The target is a DUF4160 domain-containing protein from Alphaproteobacteria. Its binding site is a largely helical surface, bordered by a strand near the N-terminus and a few loop residues.

Target sequence: MPVIFRQDGFRFFFYSNEGSPLEPIHVHVRKGEGDAKFWLSPVGLAASDGFDARTLRQLEKIVQDRATFIERAWHEHFG

Starting binder, an antibody Fv: VH: QITLKESGPTLVKPTQTLTLTCTFSGFSLSTDVSADSWIRQPPGKALEWLALITYLDKKVNNPSLKSRLTVTKDTSKNQVVLTMTNMDPVDTATYYCARVKGLGGLAYWGQGTLVTVSS VL: DIQMTQSPSSLSTSVGDRVTITCRASQGIDIYLAWYQQKPGKAPKLLIYEASKLQSGVASRFSGSGSGTDFTFTISSLQPEDVATYFCQQGFPDPLTFGQGTKLEIK

Predicted structure:
Amino acid sequence: MPVIFRQDGFRFFFYSNEGSPLEPIHVHVRKGEGDAKFWLSPVGLAASDGFDARTLRQLEKIVQDRATFIERAWHEHFG
Amino acid sequence: QITLKESGPTLVKPTQTLTLTCTFSGFSLSTDVSADSWIRQPPGKALEWLALITYLDKKVNNPSLKSRLTVTKDTSKNQVVLTMTNMDPVDTATYYCARVKGLGGLAYWGQGTLVTVSS
Amino acid sequence: DIQMTQSPSSLSTSVGDRVTITCRASQGIDIYLAWYQQKPGKAPKLLIYEASKLQSGVASRFSGSGSGTDFTFTISSLQPEDVATYFCQQGFPDPLTFGQGTKLEIK
Repeated sequence: MPVIFRQDGFRFFFYSNEGSPLEPIHVHVRKGEGDAKFWLSPVGLAASDGFDARTLRQLEKIVQDRATFIERAWHEHFG
Repeated sequence: QITLKESGPTLVKPTQTLTLTCTFSGFSLSTDVSADSWIRQPPGKALEWLALITYLDKKVNNPSLKSRLTVTKDTSKNQVVLTMTNMDPVDTATYYCARVKGLGGLAYWGQGTLVTVSS
Repeated sequence: DIQMTQSPSSLSTSVGDRVTITCRASQGIDIYLAWYQQKPGKAPKLLIYEASKLQSGVASRFSGSGSGTDFTFTISSLQPEDVATYFCQQGFPDPLTFGQGTKLEIK
């Protein structure tokens, strides 16, 4: 499970098997018991558990601000 | 082999808009995954990253210059284009286009083009 | 807004010597650091990416290590053709930023 980067105590990562079958580009986020999934095109919340609404808005902004990096990491990882 | 070549004016007057074109050979912007950057180097100074455009057309500009910069792709011509407005003599530099390898590595570079800004 | 500080700014040493250049990031950048060689009048050449991965076609005497904020670039045995300026570059986060460079010369 490759962690792409960490910010504000959150881990942003991909699951190894998500490129087969292909899903739209996305990133997973984890901190403690909380997790979330965000789409990249366009950026938006796909699923979450254990994060409140303020945290999810913070995470969406981080994903927006890092979108080009996450795309490069996705292509490097899944081809 | 993958090659990149910068083209555009070498002399620009202050306040004018600079347009530089990077032409790619050995791969296709329409079918091949790439992320492409513009970088400049003033004479005797460090490299400065300007902008990046991804395969999915996501863009990021250097925030210190962001309102002056526009980066686009023309896949039919296999080109990436940089536009920089309101040029000033401090913008005199060699301008490079480069293709990203991995997360932050610029593996392929053009030869560079010197742009001089003076009246 | 990440500053990259290289040390030393210049270095003069002998063929066959081990060369060490360091690069410090003002914030953690994980492993997302690259090293470049630049000779006068030429574009930079990528040597090392992701802190320690050797670019294809680059001699094995070049190596890199580090993570977080402190990174090291090494030439195990200096050759005459290694006279150049060497730059580090961080690839996370945007904007990408470069170190000021280290000019390497042979005595």

Numbering is sequential along each chain and follows no antibody scheme. Binder residues are marked VH or VL, and unmarked residues belong to the target. The helical part of the site runs from D65 to E76, the strand runs from I4 to Q7, and loops supply V3, I25 and L40. All structures here are predicted, and every outcome comes from scoring them, not from measurement.

## Design 1

VH L52, in CDR-H2, rests against T68 on the target helix. What does VH L52->H do?

Result: A predicted loss relative to the starting design. The variant cannot be placed reliably on the target, but a polar ring probably suits the methyl group of T68 less well than leucine does.

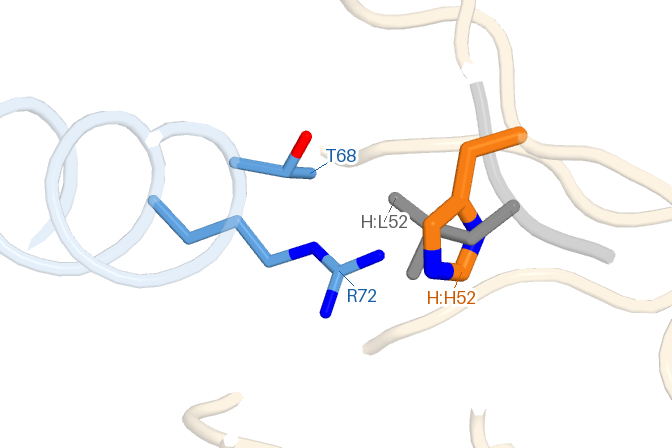
VH L52->H beside T68 and R72, with the old side chain gray, the new one orange and target residues blue. Dashes in these pictures mark polar contacts in a single prediction; the text goes by what most predictions agree on, which may be fewer bonds.

## Design 2

VH V33 touches H75, VH T54 contacts T68 and hydrogen-bonds to E71, and VH L103 lies against F69, R72 and A73. How does VH V33->S + VH T54->R + VH L103->Y fare?

Result: It ranks far lower, with no dependable binding geometry. Arginine may be too long for the space that threonine fills, but the three effects cannot be separated.

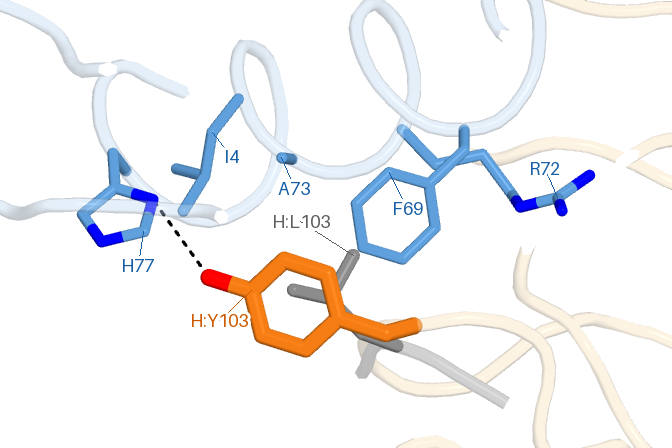
VH L103->Y with target I4, F69, R72, A73 and H77.

## Design 3

VL F92, in CDR-L3, sits among F5, R66 and F69, where strand meets helix. What follows from VL F92->A?

Result: Predicted affinity is lower. The new contacts are uncertain, though alanine's single methyl group presumably leaves much of this nonpolar patch uncovered.

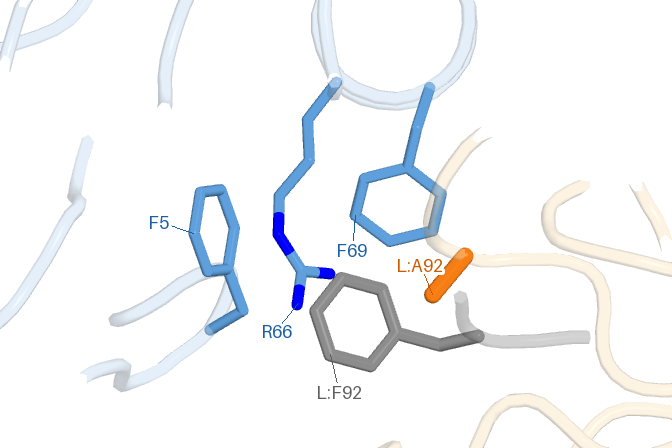
VL F92->A with target F5, R66 and F69.

## Design 4

VH L56 contacts I25 and E71, with a backbone hydrogen bond to the latter, and VH V100 touches R72. VL Y32 leans on F69 and hydrogen-bonds to the I4 backbone. Where does VH L56->T + VH V100->T + VL Y32->L rank?

Result: Far below the starting design, and without a trustworthy model of the complex. Both threonines add polarity at packing positions, while leucine lacks the tyrosine hydroxyl. Any of these changes could contribute.

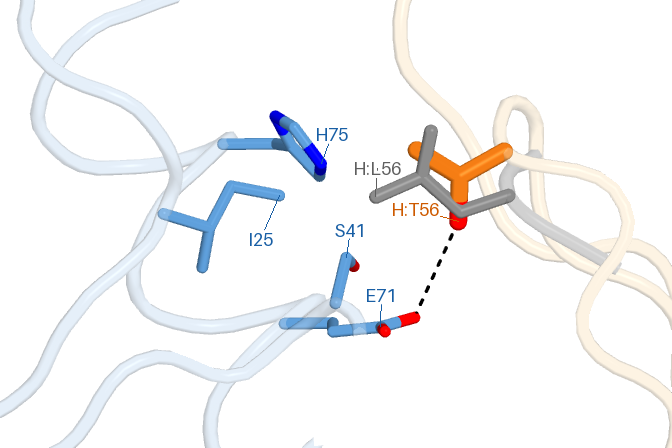
VH L56->T with target I25, S41, E71 and H75.

## Design 5

VL Y32, in CDR-L1, reaches both the I4 backbone and the F69 ring. What happens with VL Y32->Q alone?

Result: A large predicted loss, with the binder's placement unresolved. Glutamine can form hydrogen bonds, but it probably cannot match tyrosine's reach or its flat surface against F69.

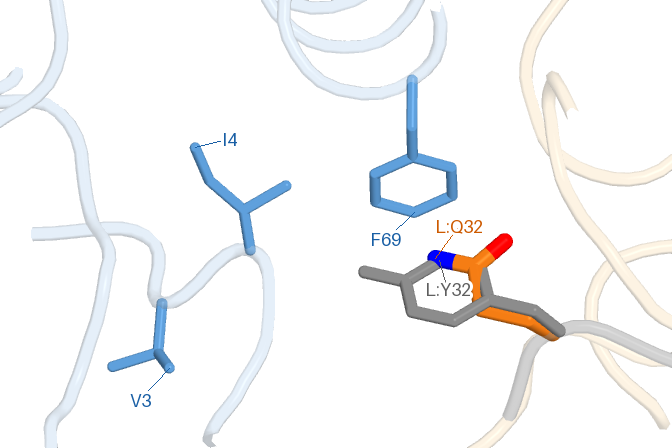
VL Y32->Q, overlaid on the earlier design's pose, near target V3, I4 and F69.

## Design 6

VL Y32->I offers I4 and F69 a branched hydrocarbon in place of tyrosine. How does it compare?

Result: It is far inferior by the score, and no clear binding mode emerges. Since neither glutamine nor isoleucine substitutes, the position seems to need the ring and hydroxyl together.

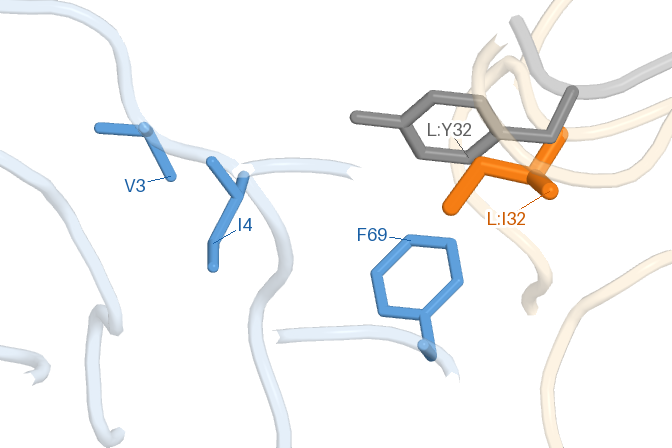
VL Y32->I with target V3, I4 and F69.

## Design 7

VL D94, in CDR-L3, hydrogen-bonds to T68. What is the effect of VL D94->A?

Result: Predicted affinity is much lower. The modelled complex is too uncertain to read, but alanine's side chain cannot accept a hydrogen bond, so the T68 hydroxyl likely loses an important partner.

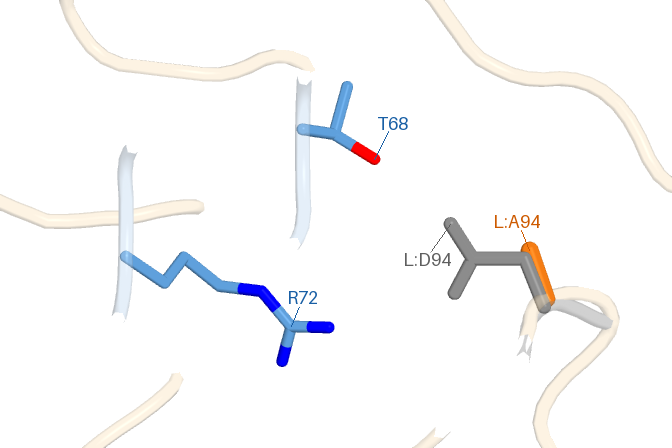
VL D94->A, overlaid on the earlier design's pose, near target T68 and R72.

## Design 8

VH Y55, in CDR-H2, only grazes E71. Does VH Y55->M change the ranking?

Result: The ranking is about the same, and the mutation is not kept. VH M55 makes a backbone hydrogen bond to E71, a kind of contact that needs no particular side chain.

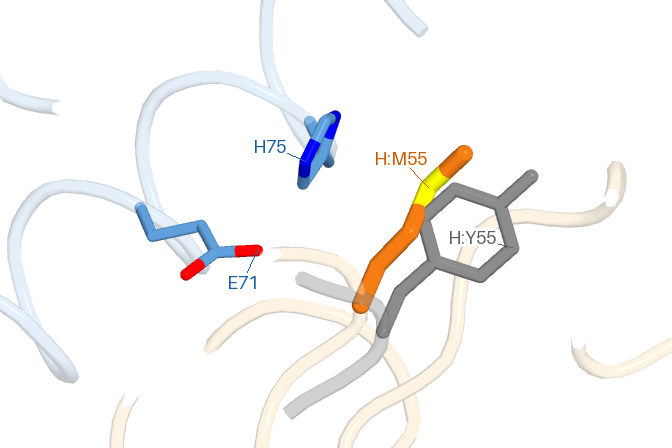
VH Y55->M with target E71 and H75.

## Design 9

VH Y55->L replaces the same ring, at the fringe of E71, with a branched aliphatic group. What is the outcome?

Result: Predicted affinity is essentially unchanged, so the starting design remains the best design so far. Leucine also shows the backbone bond to E71, suggesting that the main chain matters more here than the choice among these three residues.

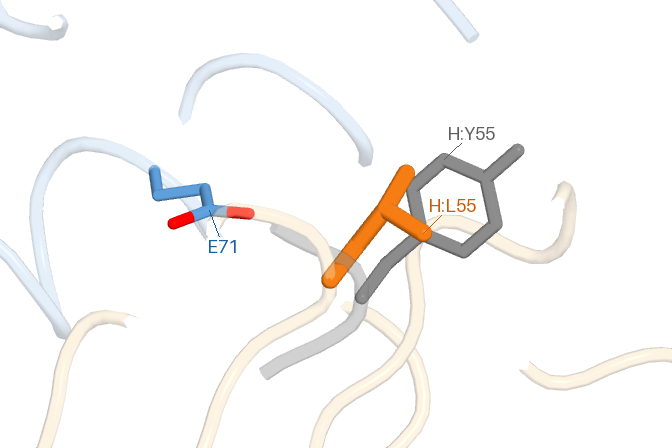
VH Y55->L with target E71.

## Design 10

VH L103, in CDR-H3, covers F69, R72 and A73. How does the interface respond to VH L103->R?

Result: A predicted gain, and the mutation is carried forward. Arginine still lies against F69 and A73 and adds a salt bridge to E76. Its hydrocarbon stem probably stands in for leucine while its positive tip reaches the acid. Elsewhere, VH K58 meets T68, the VH G102 backbone hydrogen-bonds to R72, and VL D30 bonds to the R6 backbone.

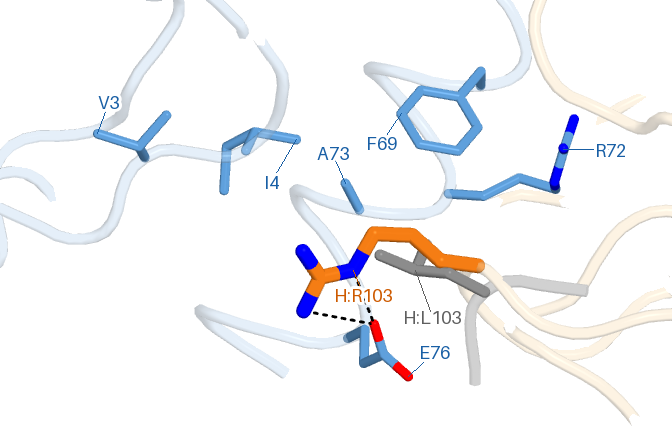
VH L103->R with target residues including F69, R72, A73 and E76.

## Design 11

VH G102 bonds to R72 through its backbone, VL Y32 engages I4 and F69, and VL F92 contacts F5, R66 and F69. What does VH G102->Q + VL Y32->I + VL F92->Y do?

Result: It ranks far lower than the best design so far and has no reliable pose. VL Y32->I is costly by itself in design 6 and may explain the drop, though the other mutations could add to it.

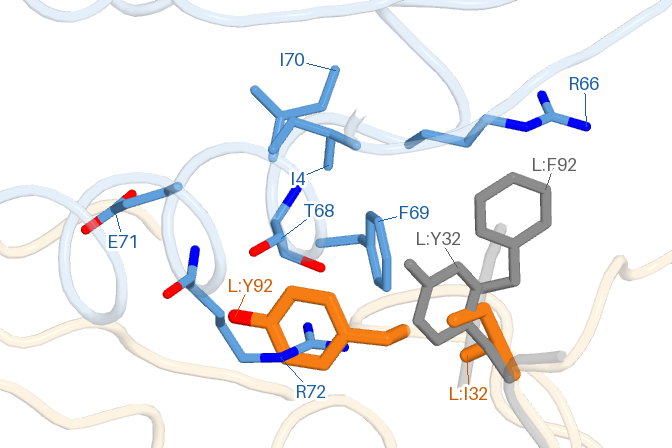
VL F92->Y + VL Y32->I, overlaid on the earlier design's pose, with target residues including I4, R66 and F69.

## Design 12

VH G102 directly precedes VH R103 and makes its backbone hydrogen bond to R72. How does VH G102->P fare?

Result: The predicted loss is large, and the contacts cannot be assigned. Proline restricts backbone angles and has no amide hydrogen, so it may disrupt the loop shape that serves R72 and E76.

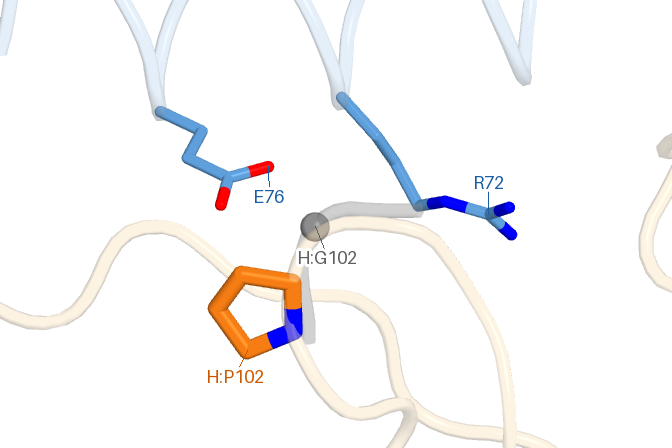
VH G102->P with target R72 and E76.

## Design 13

VL D30, in CDR-L1, hydrogen-bonds to the backbone of R6 in the target strand. What comes of VL D30->M?

Result: This design is far inferior by the score. Its position on the target is uncertain, but methionine is a poor hydrogen-bond acceptor and likely gives up that link to the strand.

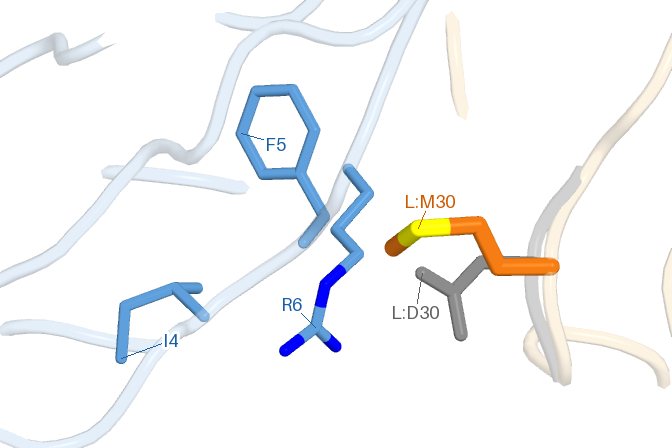
VL D30->M, overlaid on the earlier design's pose, near target I4, F5 and R6.

## Design 14

The ring of VL F92 contacts F5, R66 and F69. Where does VL F92->L rank?

Result: Far higher, making this the best design so far. Leucine keeps the same partners, while VL Y32 gains packing against I4 and F5. A backbone hydrogen bond forms from VL G28 to Q7, and one from VL G91 to R72 is lost. Given the loss with alanine, leucine may be large enough to cover the patch yet compact enough to let CDR-L1 settle against the strand.

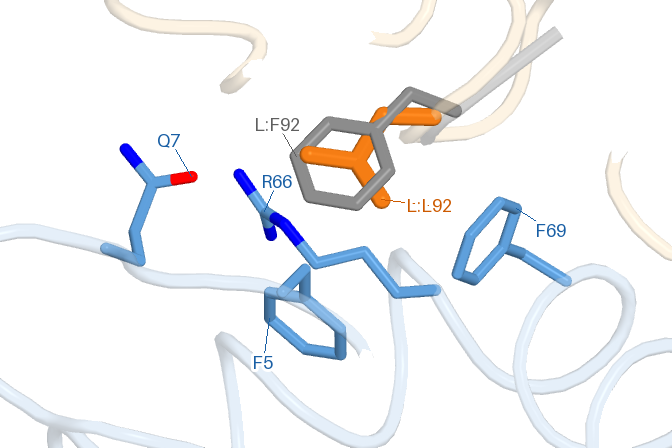
VL F92->L with target F5, Q7, R66 and F69.

## Design 15

VH V33 touches H75, VH K58 now lies along A67 and T68, and VH V100 meets R72. What happens with VH V33->P + VH K58->M + VH V100->F?

Result: Predicted affinity is higher, and all three mutations are kept. Each position retains its partners, and VH M58 also reaches L40. VH Y55 gains contact with H75 and a backbone bond to E71, VH L56 picks up I25, and the VL G28 bond to Q7 disappears. Better nonpolar packing is a plausible cause, but no single mutation can take the credit.

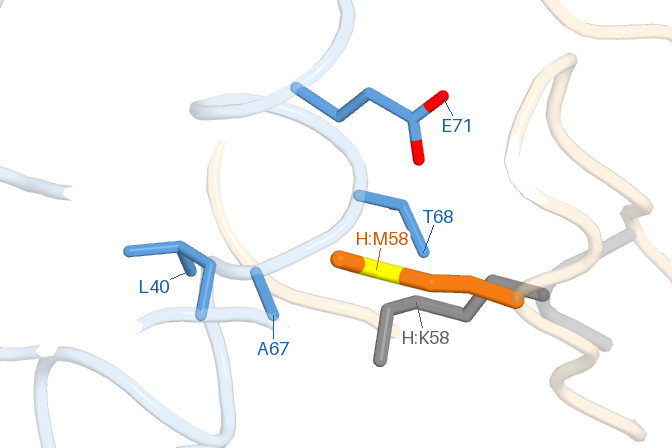
VH K58->M with target L40, A67, T68 and E71.

## Design 16

VH L56 contacts I25, E71 and H75, VL L92 sits among F5, R66 and F69, and VL P93 touches D65 and R66. How does VH L56->Y + VL L92->Y + VL P93->K compare?

Result: It ranks lower and is not kept. VH Y56 preserves leucine's contacts. VL Y92 gains a backbone hydrogen bond to R66 but loses F5, and VL K93 leaves D65 and puts a positive charge near R66. Elsewhere, VH R103 gains contact with R72, but VH M58 loses T68, VH G102 its bond to R72, and VL D30 its packing against F5. Charge repulsion and poorer coverage of F5 may both contribute, although neither is tested alone.

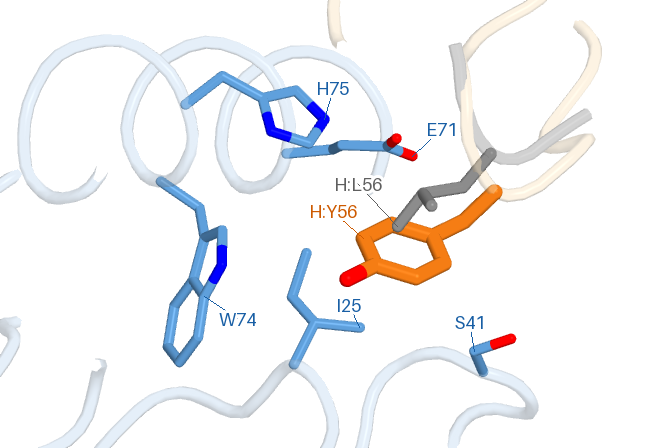
VH L56->Y with target I25, S41, E71, W74 and H75.

## The best design overall

Design 15 is the best of the series and ranks far higher than the start. It carries VH V33->P + VH K58->M + VH V100->F + VH L103->R + VL F92->L.

Its sequence: VH: QITLKESGPTLVKPTQTLTLTCTFSGFSLSTDPSADSWIRQPPGKALEWLALITYLDMKVNNPSLKSRLTVTKDTSKNQVVLTMTNMDPVDTATYYCARFKGRGGLAYWGQGTLVTVSS VL: DIQMTQSPSSLSTSVGDRVTITCRASQGIDIYLAWYQQKPGKAPKLLIYEASKLQSGVASRFSGSGSGTDFTFTISSLQPEDVATYFCQQGLPDPLTFGQGTKLEIK

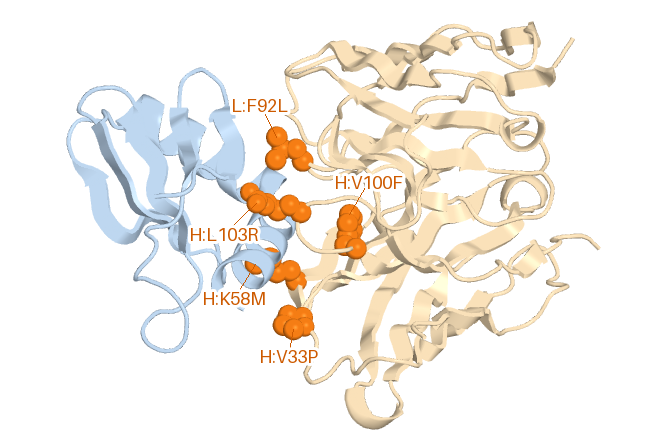
The final complex, with the target pale blue, the binder pale orange and side chains that differ from the start as orange spheres.

## What this target wants from a binder

Where strand meets helix, the predictions favor a medium-sized hydrophobic residue at VL 92, with leucine ahead of phenylalanine and alanine behind both. Beside it, they favor VL Y32 and VL D30, whose side chains hydrogen-bond to the strand's backbone.

Along the helix, they favor a long, positive side chain at VH 103 to cover F69 and A73 and pair with E76, preceded by glycine at VH 102. T68 is best served by nonpolar VH L52 and the hydrogen-bond acceptor VL D94. VH P33, VH M58 and VH F100 are favored as a set. VH T54 and VH L56 hold E71 in the models, though neither is varied alone, and VH 55 tolerates tyrosine, methionine or leucine.

The predictions argue against removing the hydrogen-bonding groups of VL D30 and VL D94, trading VL Y32 for a nonaromatic residue, or placing histidine at VH 52 or proline at VH 102. More tentatively, they disfavor a positive charge next to R66.